The target is molybdenum cofactor biosynthesis protein D2 (MoaD2) / thiamineS from Nesterenkonia.

Target sequence: MSAETTVPDAGSTTTGAVTVRFYAGAAEAAGAEERQLPLSEGQGLDEFLSRLPELIAAPSLERVCSRSSFLVNGVRTKRETGALSPGDQLDVLPPFAGG

Starting minibinder: SSELPKMLNSIAEKVADKLYSRYKKNGVIPSDKEIDRVLKENVPPKYYEEFRDSLKDAIKVLIEAKIRPKFAGKLAKVVLEMLAEEIEEIIRSQ

Here is the predicted structure of the unmutated complex.
């Protein structure tokens, strides 16, 4: 019988964490260049991004993210179809010079 | 098919490389004024005023990608795609 690893926190509702990096105007809106943030169970990219302004208390980030491009682990990823896994890096790139 | 976005992308990469080289030597993140000065030296004058804001935004991200290199090559490629898209939009709005 293999020994069970006790790494998981039995009391947590989150399934892990993602590293989020914010660039240029997104960093200004977020108040940070980088955050380590919790994932919700079964979370897609759109759902995570919808929760992000509340998670970091940055309401202006909602508008910025609505116009931003996203990379998941360096791959340009659409908000509507993307997903996040524990340990992923999400890069938030706002539009250049406003659109 | 447009040559202007390719040229301006090349200039953005060149300017980011120059500024990153300075950062490596002195540890000082380039200021907006320093980025603008080096950009103005490298962009033909007829394109500077219309594209300088987009070019500076892209250059800042290119430098940050070099400083924090996880996925830096992939990030830089996407930044240049985004810059080309913005340049084409500016052209269309003229």
């Amino acid at each position: 019988m293999s020994a069970e690893t006790t790494v998981p926190d039995a009391g947590s509702t989150t399934t892990g964490a993602v590293t989020v990096r914010f660039y240029a105007g997104a960093a200004e809106a977020a108040g940070a260049e980088e955050r380590q943030l919790p994932l919700s169970e079964g979370q897609g990219l759109d759902e995570f991004l919808s929760r992000l302004p509340e998670l970091i208390a940055a309401p202006s980030l909602e508008r910025v993210c609505s116009r931003s491009s996203f990379l998941v682990n360096g791959v340009r990823t659409k908000r509507e179809t993307g997903a996040l896994s524990p340990g992923d890096q999400l890069d938030v790139l706002p539009p250049f010079a406003g659109g | 098919s447009s040559e202007l976005p390719k040229m301006l992308n090349s200039i953005a990469e060149k300017v980011a490389d120059k500024l990153y080289s300075r950062y490596k030597k002195n540890g000082v993140i380039p200021s907006d004024k320093e980025i603008d000065r080096v950009l103005k030296e490298n962009v033909p004058p007829k394109y500077y005023e219309e594209f300088r804001d987009s070019l500076k935004d892209a250059i800042k991200v290119l430098i940050e990608a070099k400083i924090r290199p996880k996925f830096a090559g992939k990030l830089a490629k996407v930044v240049l795609e985004m810059l080309a898209e913005e340049i084409e939009e500016i052209i269309r709005s003229q």

All structures and binding outcomes here are computed predictions, and none has been checked by experiment.

## Candidate 1

Q: What do the binder edits D57S and V79N do together?

A: Predicted affinity decreases, so the starting design stays. In helix 3, S57 still lies against target F96 but loses the aspartate's hydrogen bond to the backbone of target A97. In helix 4, polar N79 only grazes the F96 ring that valine rested on. Either loss could be responsible.

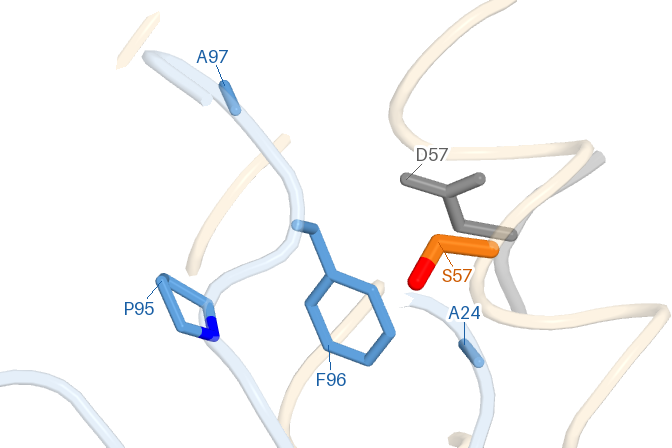
D57S near target A24, P95, F96 and A97, with the old side chain gray, the new one orange and target residues blue. Dashes in these pictures mark polar contacts in a single prediction; the discussion ignores those that don't recur across predictions.

## Candidate 2

Q: How does E85P, in helix 4, affect the starting design?

A: It is predicted to be very harmful and is dropped. The salt bridge to target R76 disappears, although binder E86 gains contacts with target P95 and F96. Proline lacks a backbone NH, so it may also disturb the helix.

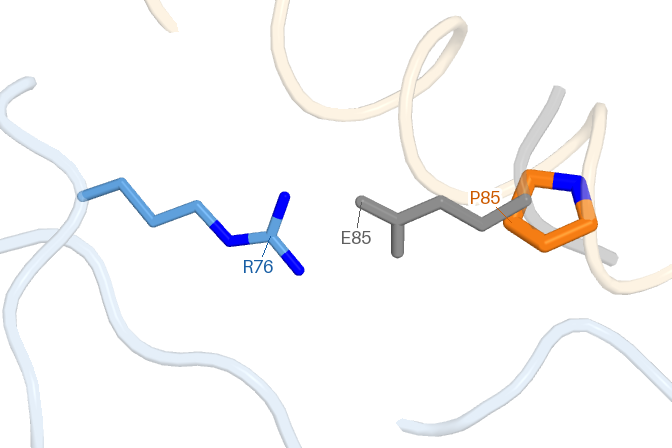
E85P beside target R76.

## Candidate 3

Q: What happens with F71Y, in the loop between binder helices 3 and 4?

A: Predicted affinity increases, making this the best design so far. Tyrosine touches target N73, G74 and Q89 just as phenylalanine does, so the contacts do not explain the gain. Its hydroxyl may simply suit this polar patch.

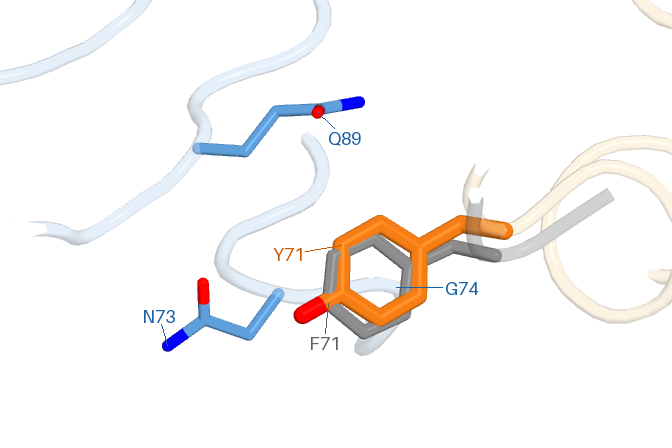
F71Y with target N73, G74 and Q89.

## Candidate 4

Q: With Y71 in the binder, what comes of adding A58F and E81F?

A: The pair is predicted to be strongly deleterious and is not kept. F81 gives up the salt bridge to target R76 and finds no lasting partner. F58 still meets target F96, but binder V79 and L83 lose that ring while V61 picks it up. Both crowding and the missing charge are plausible causes.

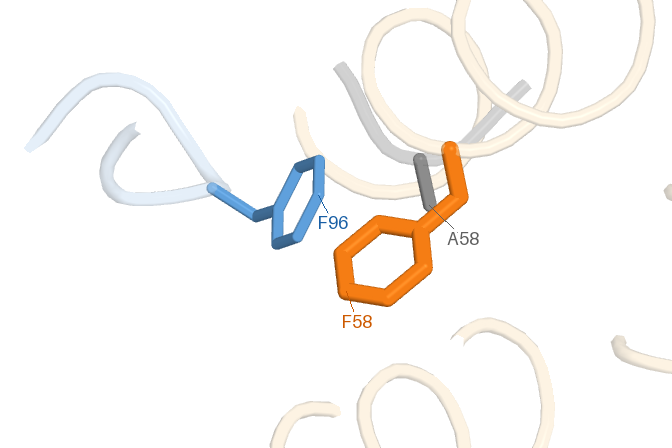
A58F next to target F96.

## Candidate 5

Q: How does the binder respond to Y71H with K74V?

A: Predicted affinity decreases sharply, and neither edit stays. V74 preserves the contact with target G74, but H71 merely brushes target Q89, where tyrosine covered N73, G74 and Q89. Binder E64 and R68 also lose hydrogen bonds to target A24 and R21. The smaller ring is a likely culprit, though it is not tested alone.

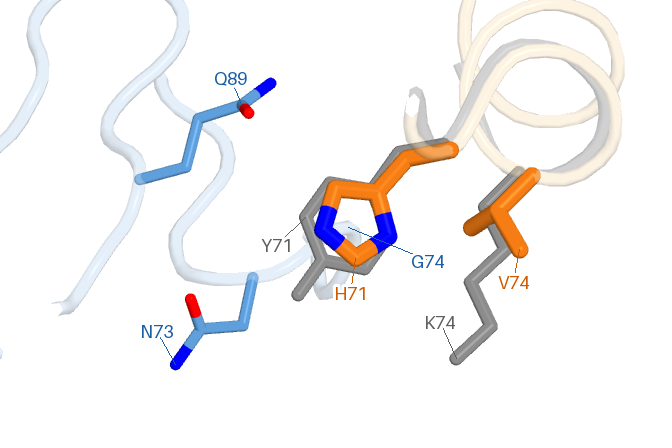
Y71H and K74V with target N73, G74 and Q89.

## Candidate 6

Q: What is the effect of V79A, in helix 4?

A: It is predicted to be neutral, and the best design so far keeps valine. Alanine still reaches target F96, which suggests that a small nonpolar side chain suffices. Elsewhere polar contacts are traded: binder E64, for example, swaps its hydrogen bond to target A24 for a salt bridge with target R21.

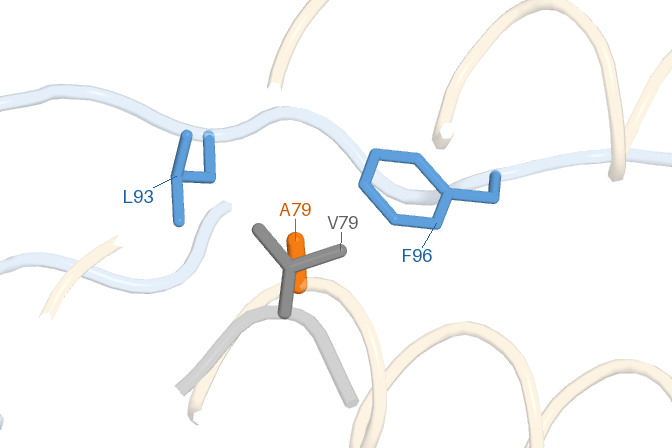
V79A near target L93 and F96.

## Candidate 7

Q: What about Y71N combined with K74Y?

A: This combination is predicted to be harmful and is set aside. Y74 stays against target G74, while N71 only skims target R21, Q89 and D91. Binder R68 loses its hydrogen bond to target R21, and binder E81 its salt bridge to target R76. Position 71 again seems to need a large ring, but the second edit clouds that reading.

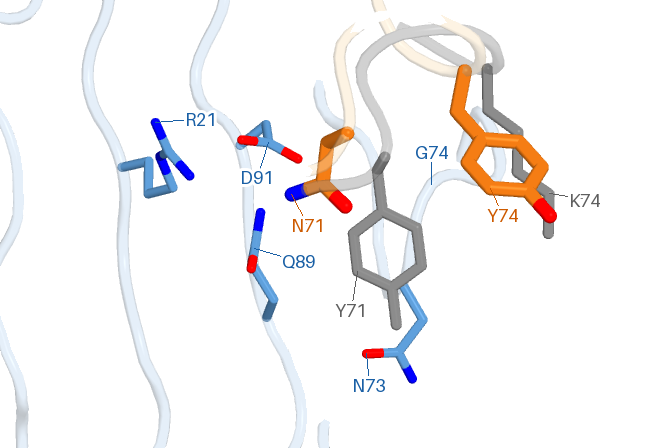
Y71N and K74Y among target R21, N73, G74, Q89 and D91.

## Candidate 8

Q: What does M82D, in helix 4, do?

A: The edit is predicted to be beneficial and joins F71Y in the best design so far. Methionine lay against target S69, L93 and F96. Aspartate keeps the F96 contact, hydrogen bonds to S69 and forms a salt bridge with target R76, which binder E85 releases. The backbone of binder V78 also gains a hydrogen bond to R76. A site that holds a nonpolar residue can evidently offer polar partners too, and engaging them probably explains the gain.

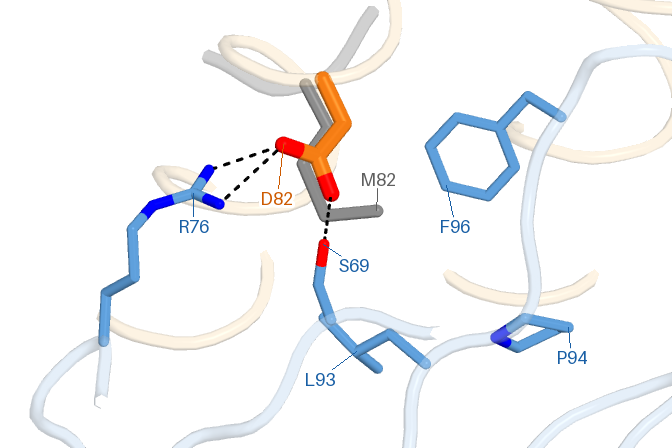
M82D with target S69, R76, L93, P94 and F96.

## Candidate 9

Q: From this new design, where do V61I and D82Q lead?

A: Predicted affinity decreases, so both are discarded. I61 extends its contacts from target Y23 to L93 and F96. Q82 hydrogen bonds to the backbone of target P94 but gives up the links to target S69 and R76. Their loss may outweigh the added packing.

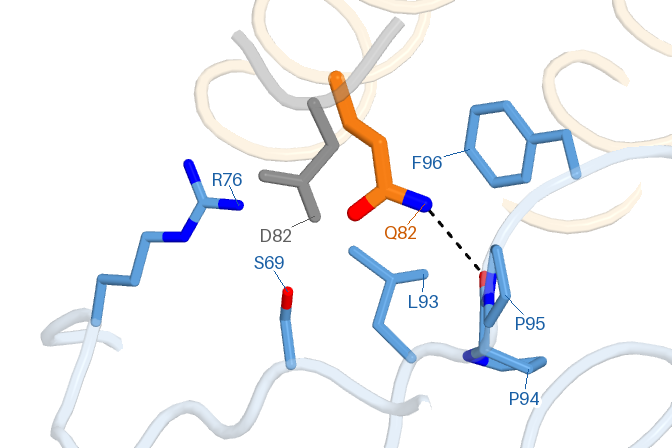
D82Q with target S69, R76, L93 and P94 to F96.

## Candidate 10

Q: How does D53V, in helix 3, fare?

A: Predicted affinity is essentially unchanged, and D53 stays. Aspartate hardly reaches target F96, whereas valine settles against target A97. This peripheral contact appears to be worth little.

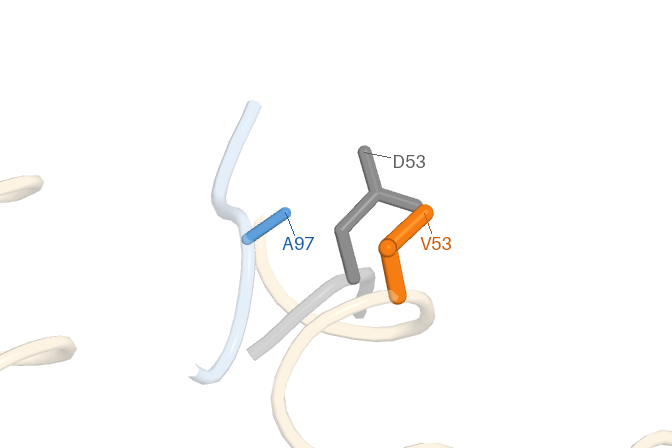
D53V beside target A97.

## Candidate 11

Q: What follows from L83F, in helix 4?

A: A large decrease in predicted affinity rules it out. Both side chains touch target F96, but the hydrogen bonds from binder E64 to target A24 and from binder V78 to target R76 are lost. The bulkier ring may nudge the helices out of position.

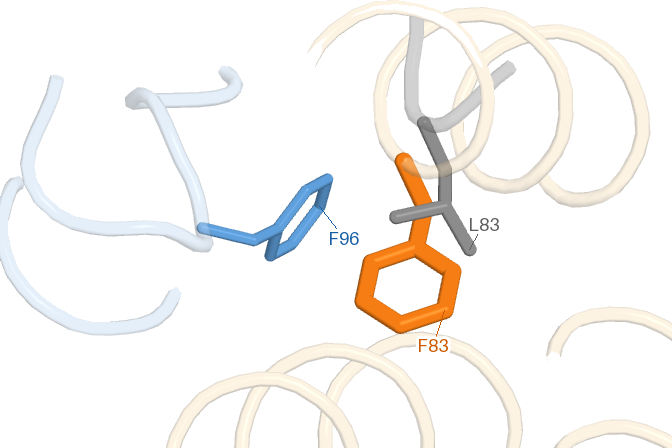
L83F against target F96.

## Candidate 12

Q: What does E64L, in helix 3, change?

A: It is predicted to be highly deleterious, so glutamate remains. Leucine still leans on target Y23 but cannot hydrogen bond to the backbone of target A24. That bond may help seat the binder, since contacts from binder L75 to target D91 and from the V78 backbone to target R76 vanish too.

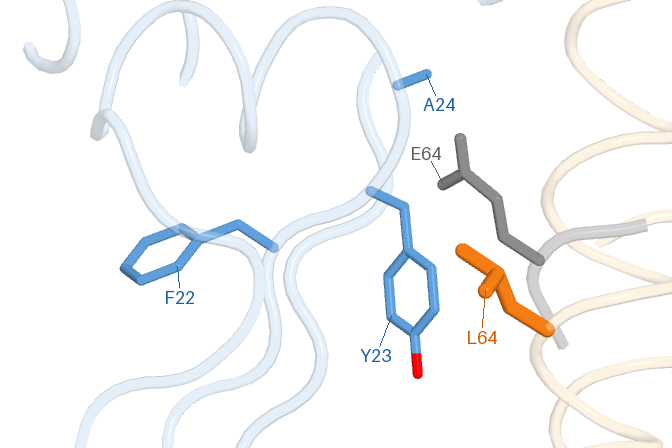
E64L with target F22, Y23 and A24.

## Candidate 13

Q: How does D82I compare with the best design so far?

A: Predicted affinity decreases steeply, and D82 is retained. Isoleucine touches target R76, L93 and F96 but makes neither the salt bridge nor the hydrogen bond to target S69. Binder E85 pairs with R76 again without making up the loss, which suggests that the placement of the charge matters.

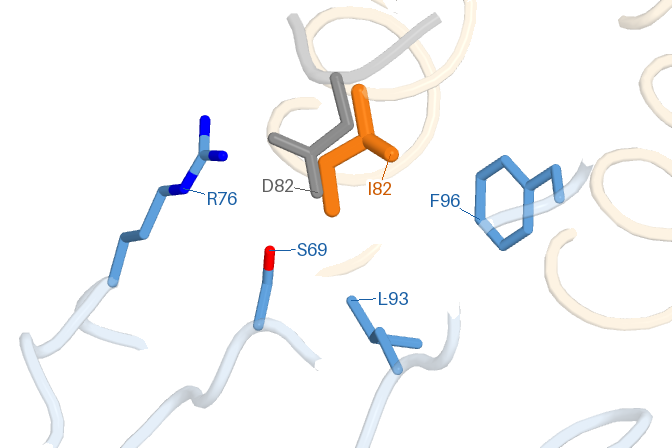
D82I among target S69, R76, L93 and F96.

## Candidate 14

Q: What happens when the binder loop takes K70L?

A: The edit is predicted to be very harmful and is left out. Lysine and leucine both make only glancing contact with target R21 and Q89. Binder L75 loses touch with target D91, but the contacts do not account for so large an effect.

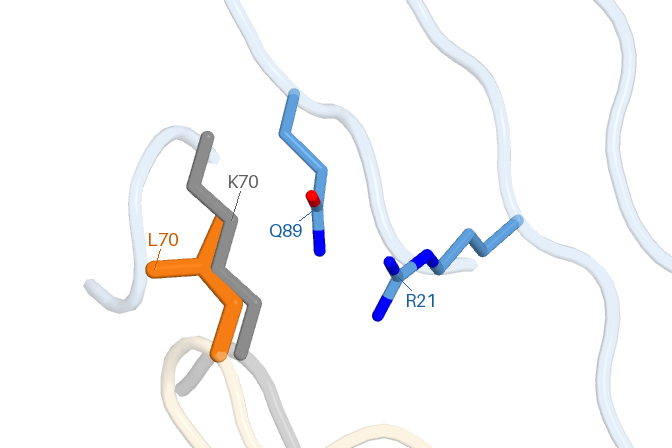
K70L near target R21 and Q89.

## Candidate 15

Q: What is the result of L83Y?

A: Predicted affinity decreases greatly, so leucine stays. Tyrosine maintains contact with target F96, yet binder E64 and V78 lose the same hydrogen bonds as with L83F. The two results suggest that an aromatic ring is too bulky here.

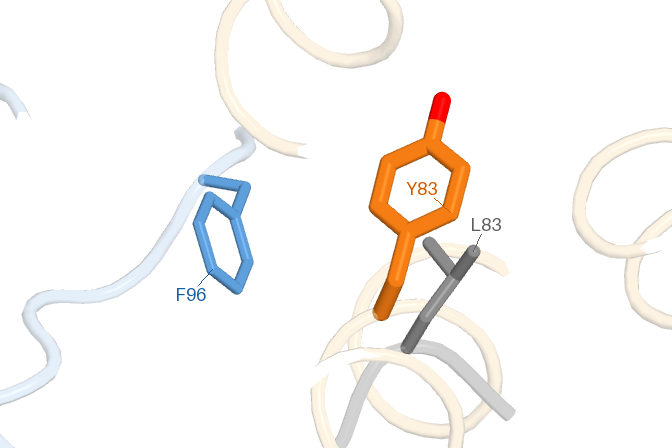
L83Y beside target F96.

## Candidate 16

Q: What does D57F do in helix 3?

A: It is predicted to be strongly deleterious and is rejected. Aspartate rested on target F96, whereas phenylalanine lands on target S69, R76 and L93, with the whole binder displaced. Binder E64 and V78 lose their hydrogen bonds to the target. The ring probably does not fit the original arrangement.

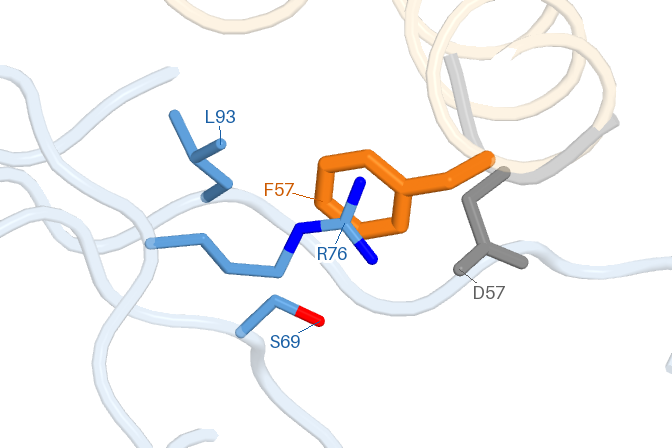
D57F with target S69, R76 and L93, the old binder overlaid on the new pose.

## Candidate 17

Q: What do L75I and V79A, both in helix 4, do as a pair?

A: Predicted affinity increases, and both enter the best design so far. I75 keeps target Y23, D91 and L93 but leaves target L71. A79 keeps target F96 but leaves L93, which binder V61 now reaches. V79A was predicted to be neutral in an earlier design, so the gain may come from I75 or from the two repacking together.

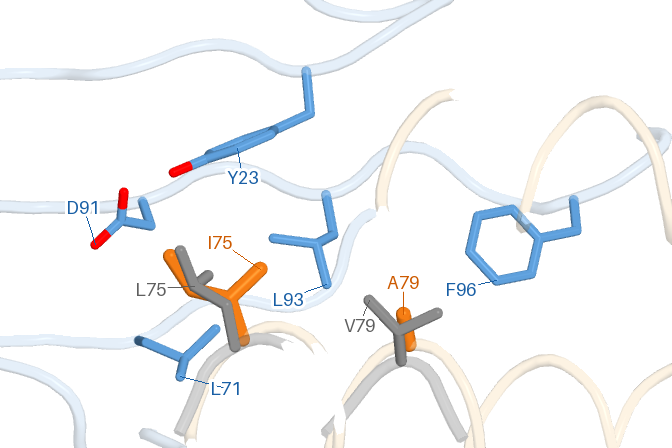
L75I and V79A with target Y23, L71, D91, L93 and F96.

## Candidate 18

Q: On that design, what is the effect of the charge reversal K70E?

A: It is predicted to be harmless but offers no gain, and is not adopted. Glutamate forms a salt bridge with target R21, which lysine scarcely touched. An exposed ion pair competes with water, which may be why it adds so little.

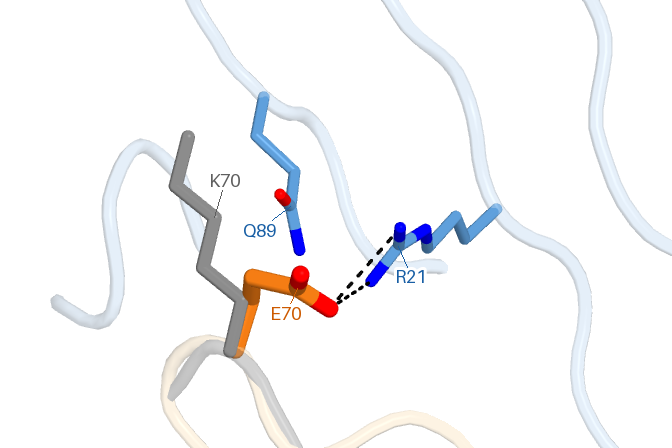
K70E with target R21 and Q89.

## Candidate 19

Q: How does D53L turn out?

A: Predicted affinity holds about level, and D53 is kept. In this design both aspartate and leucine only graze target A97, consistent with a position on the fringe of the interface.

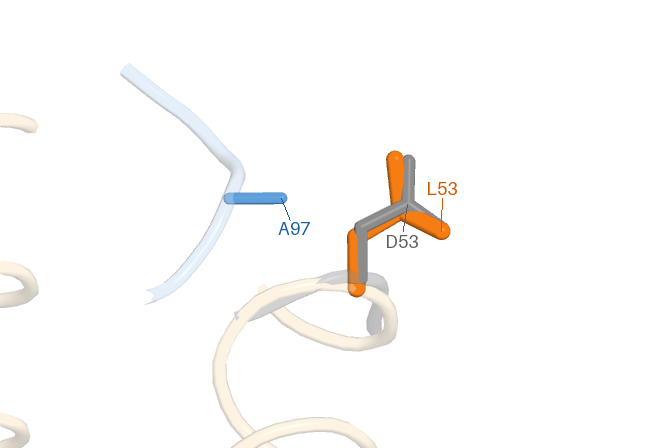
D53L near target A97.

## What this target wants

The best design overall carries F71Y, L75I, V79A and M82D. Its interface is modelled with confidence, and its predicted affinity is far above that of the start.

Final sequence: SSELPKMLNSIAEKVADKLYSRYKKNGVIPSDKEIDRVLKENVPPKYYEEFRDSLKDAIKVLIEAKIRPKYAGKIAKVALEDLAEEIEEIIRSQ

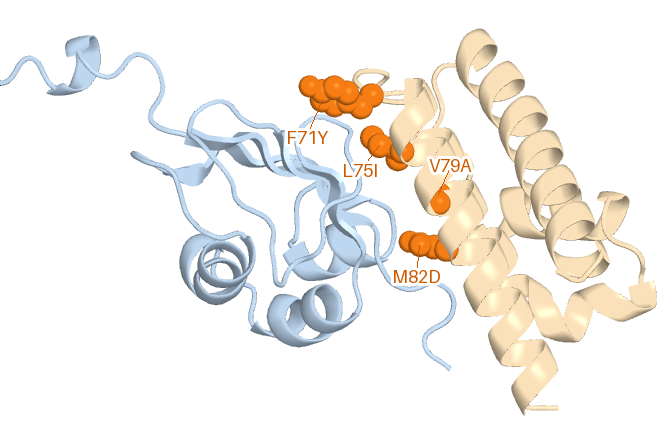
The final complex, with the target pale blue, the binder pale orange and the side chains that differ from the start as orange spheres.

The predictions favor compact nonpolar side chains over the target's hydrophobic surface of Y23, L71, L93 and F96. Binder A58, V61, I75, V78, A79 and L83 supply them. In the binder loop, position 71 does best with tyrosine lying across target N73, G74 and Q89.

Around that core, the predictions favor well-placed acidic residues. Binder D82 links target S69 and R76, with binder E81 also pairing with R76. Binder E64 and D57 hydrogen bond to the target backbone at A24 and A97, respectively. Binder position 53 tolerates valine or leucine, and position 70 does about equally well with lysine or glutamate.

They disfavor aromatic rings at binder positions 57 and 83, nonpolar replacements at 64, 70 and 82, and proline at 85. Phenylalanine at 58 or 81, asparagine at 79 and smaller polar residues at 71 are also suspect, though each is seen only alongside another edit.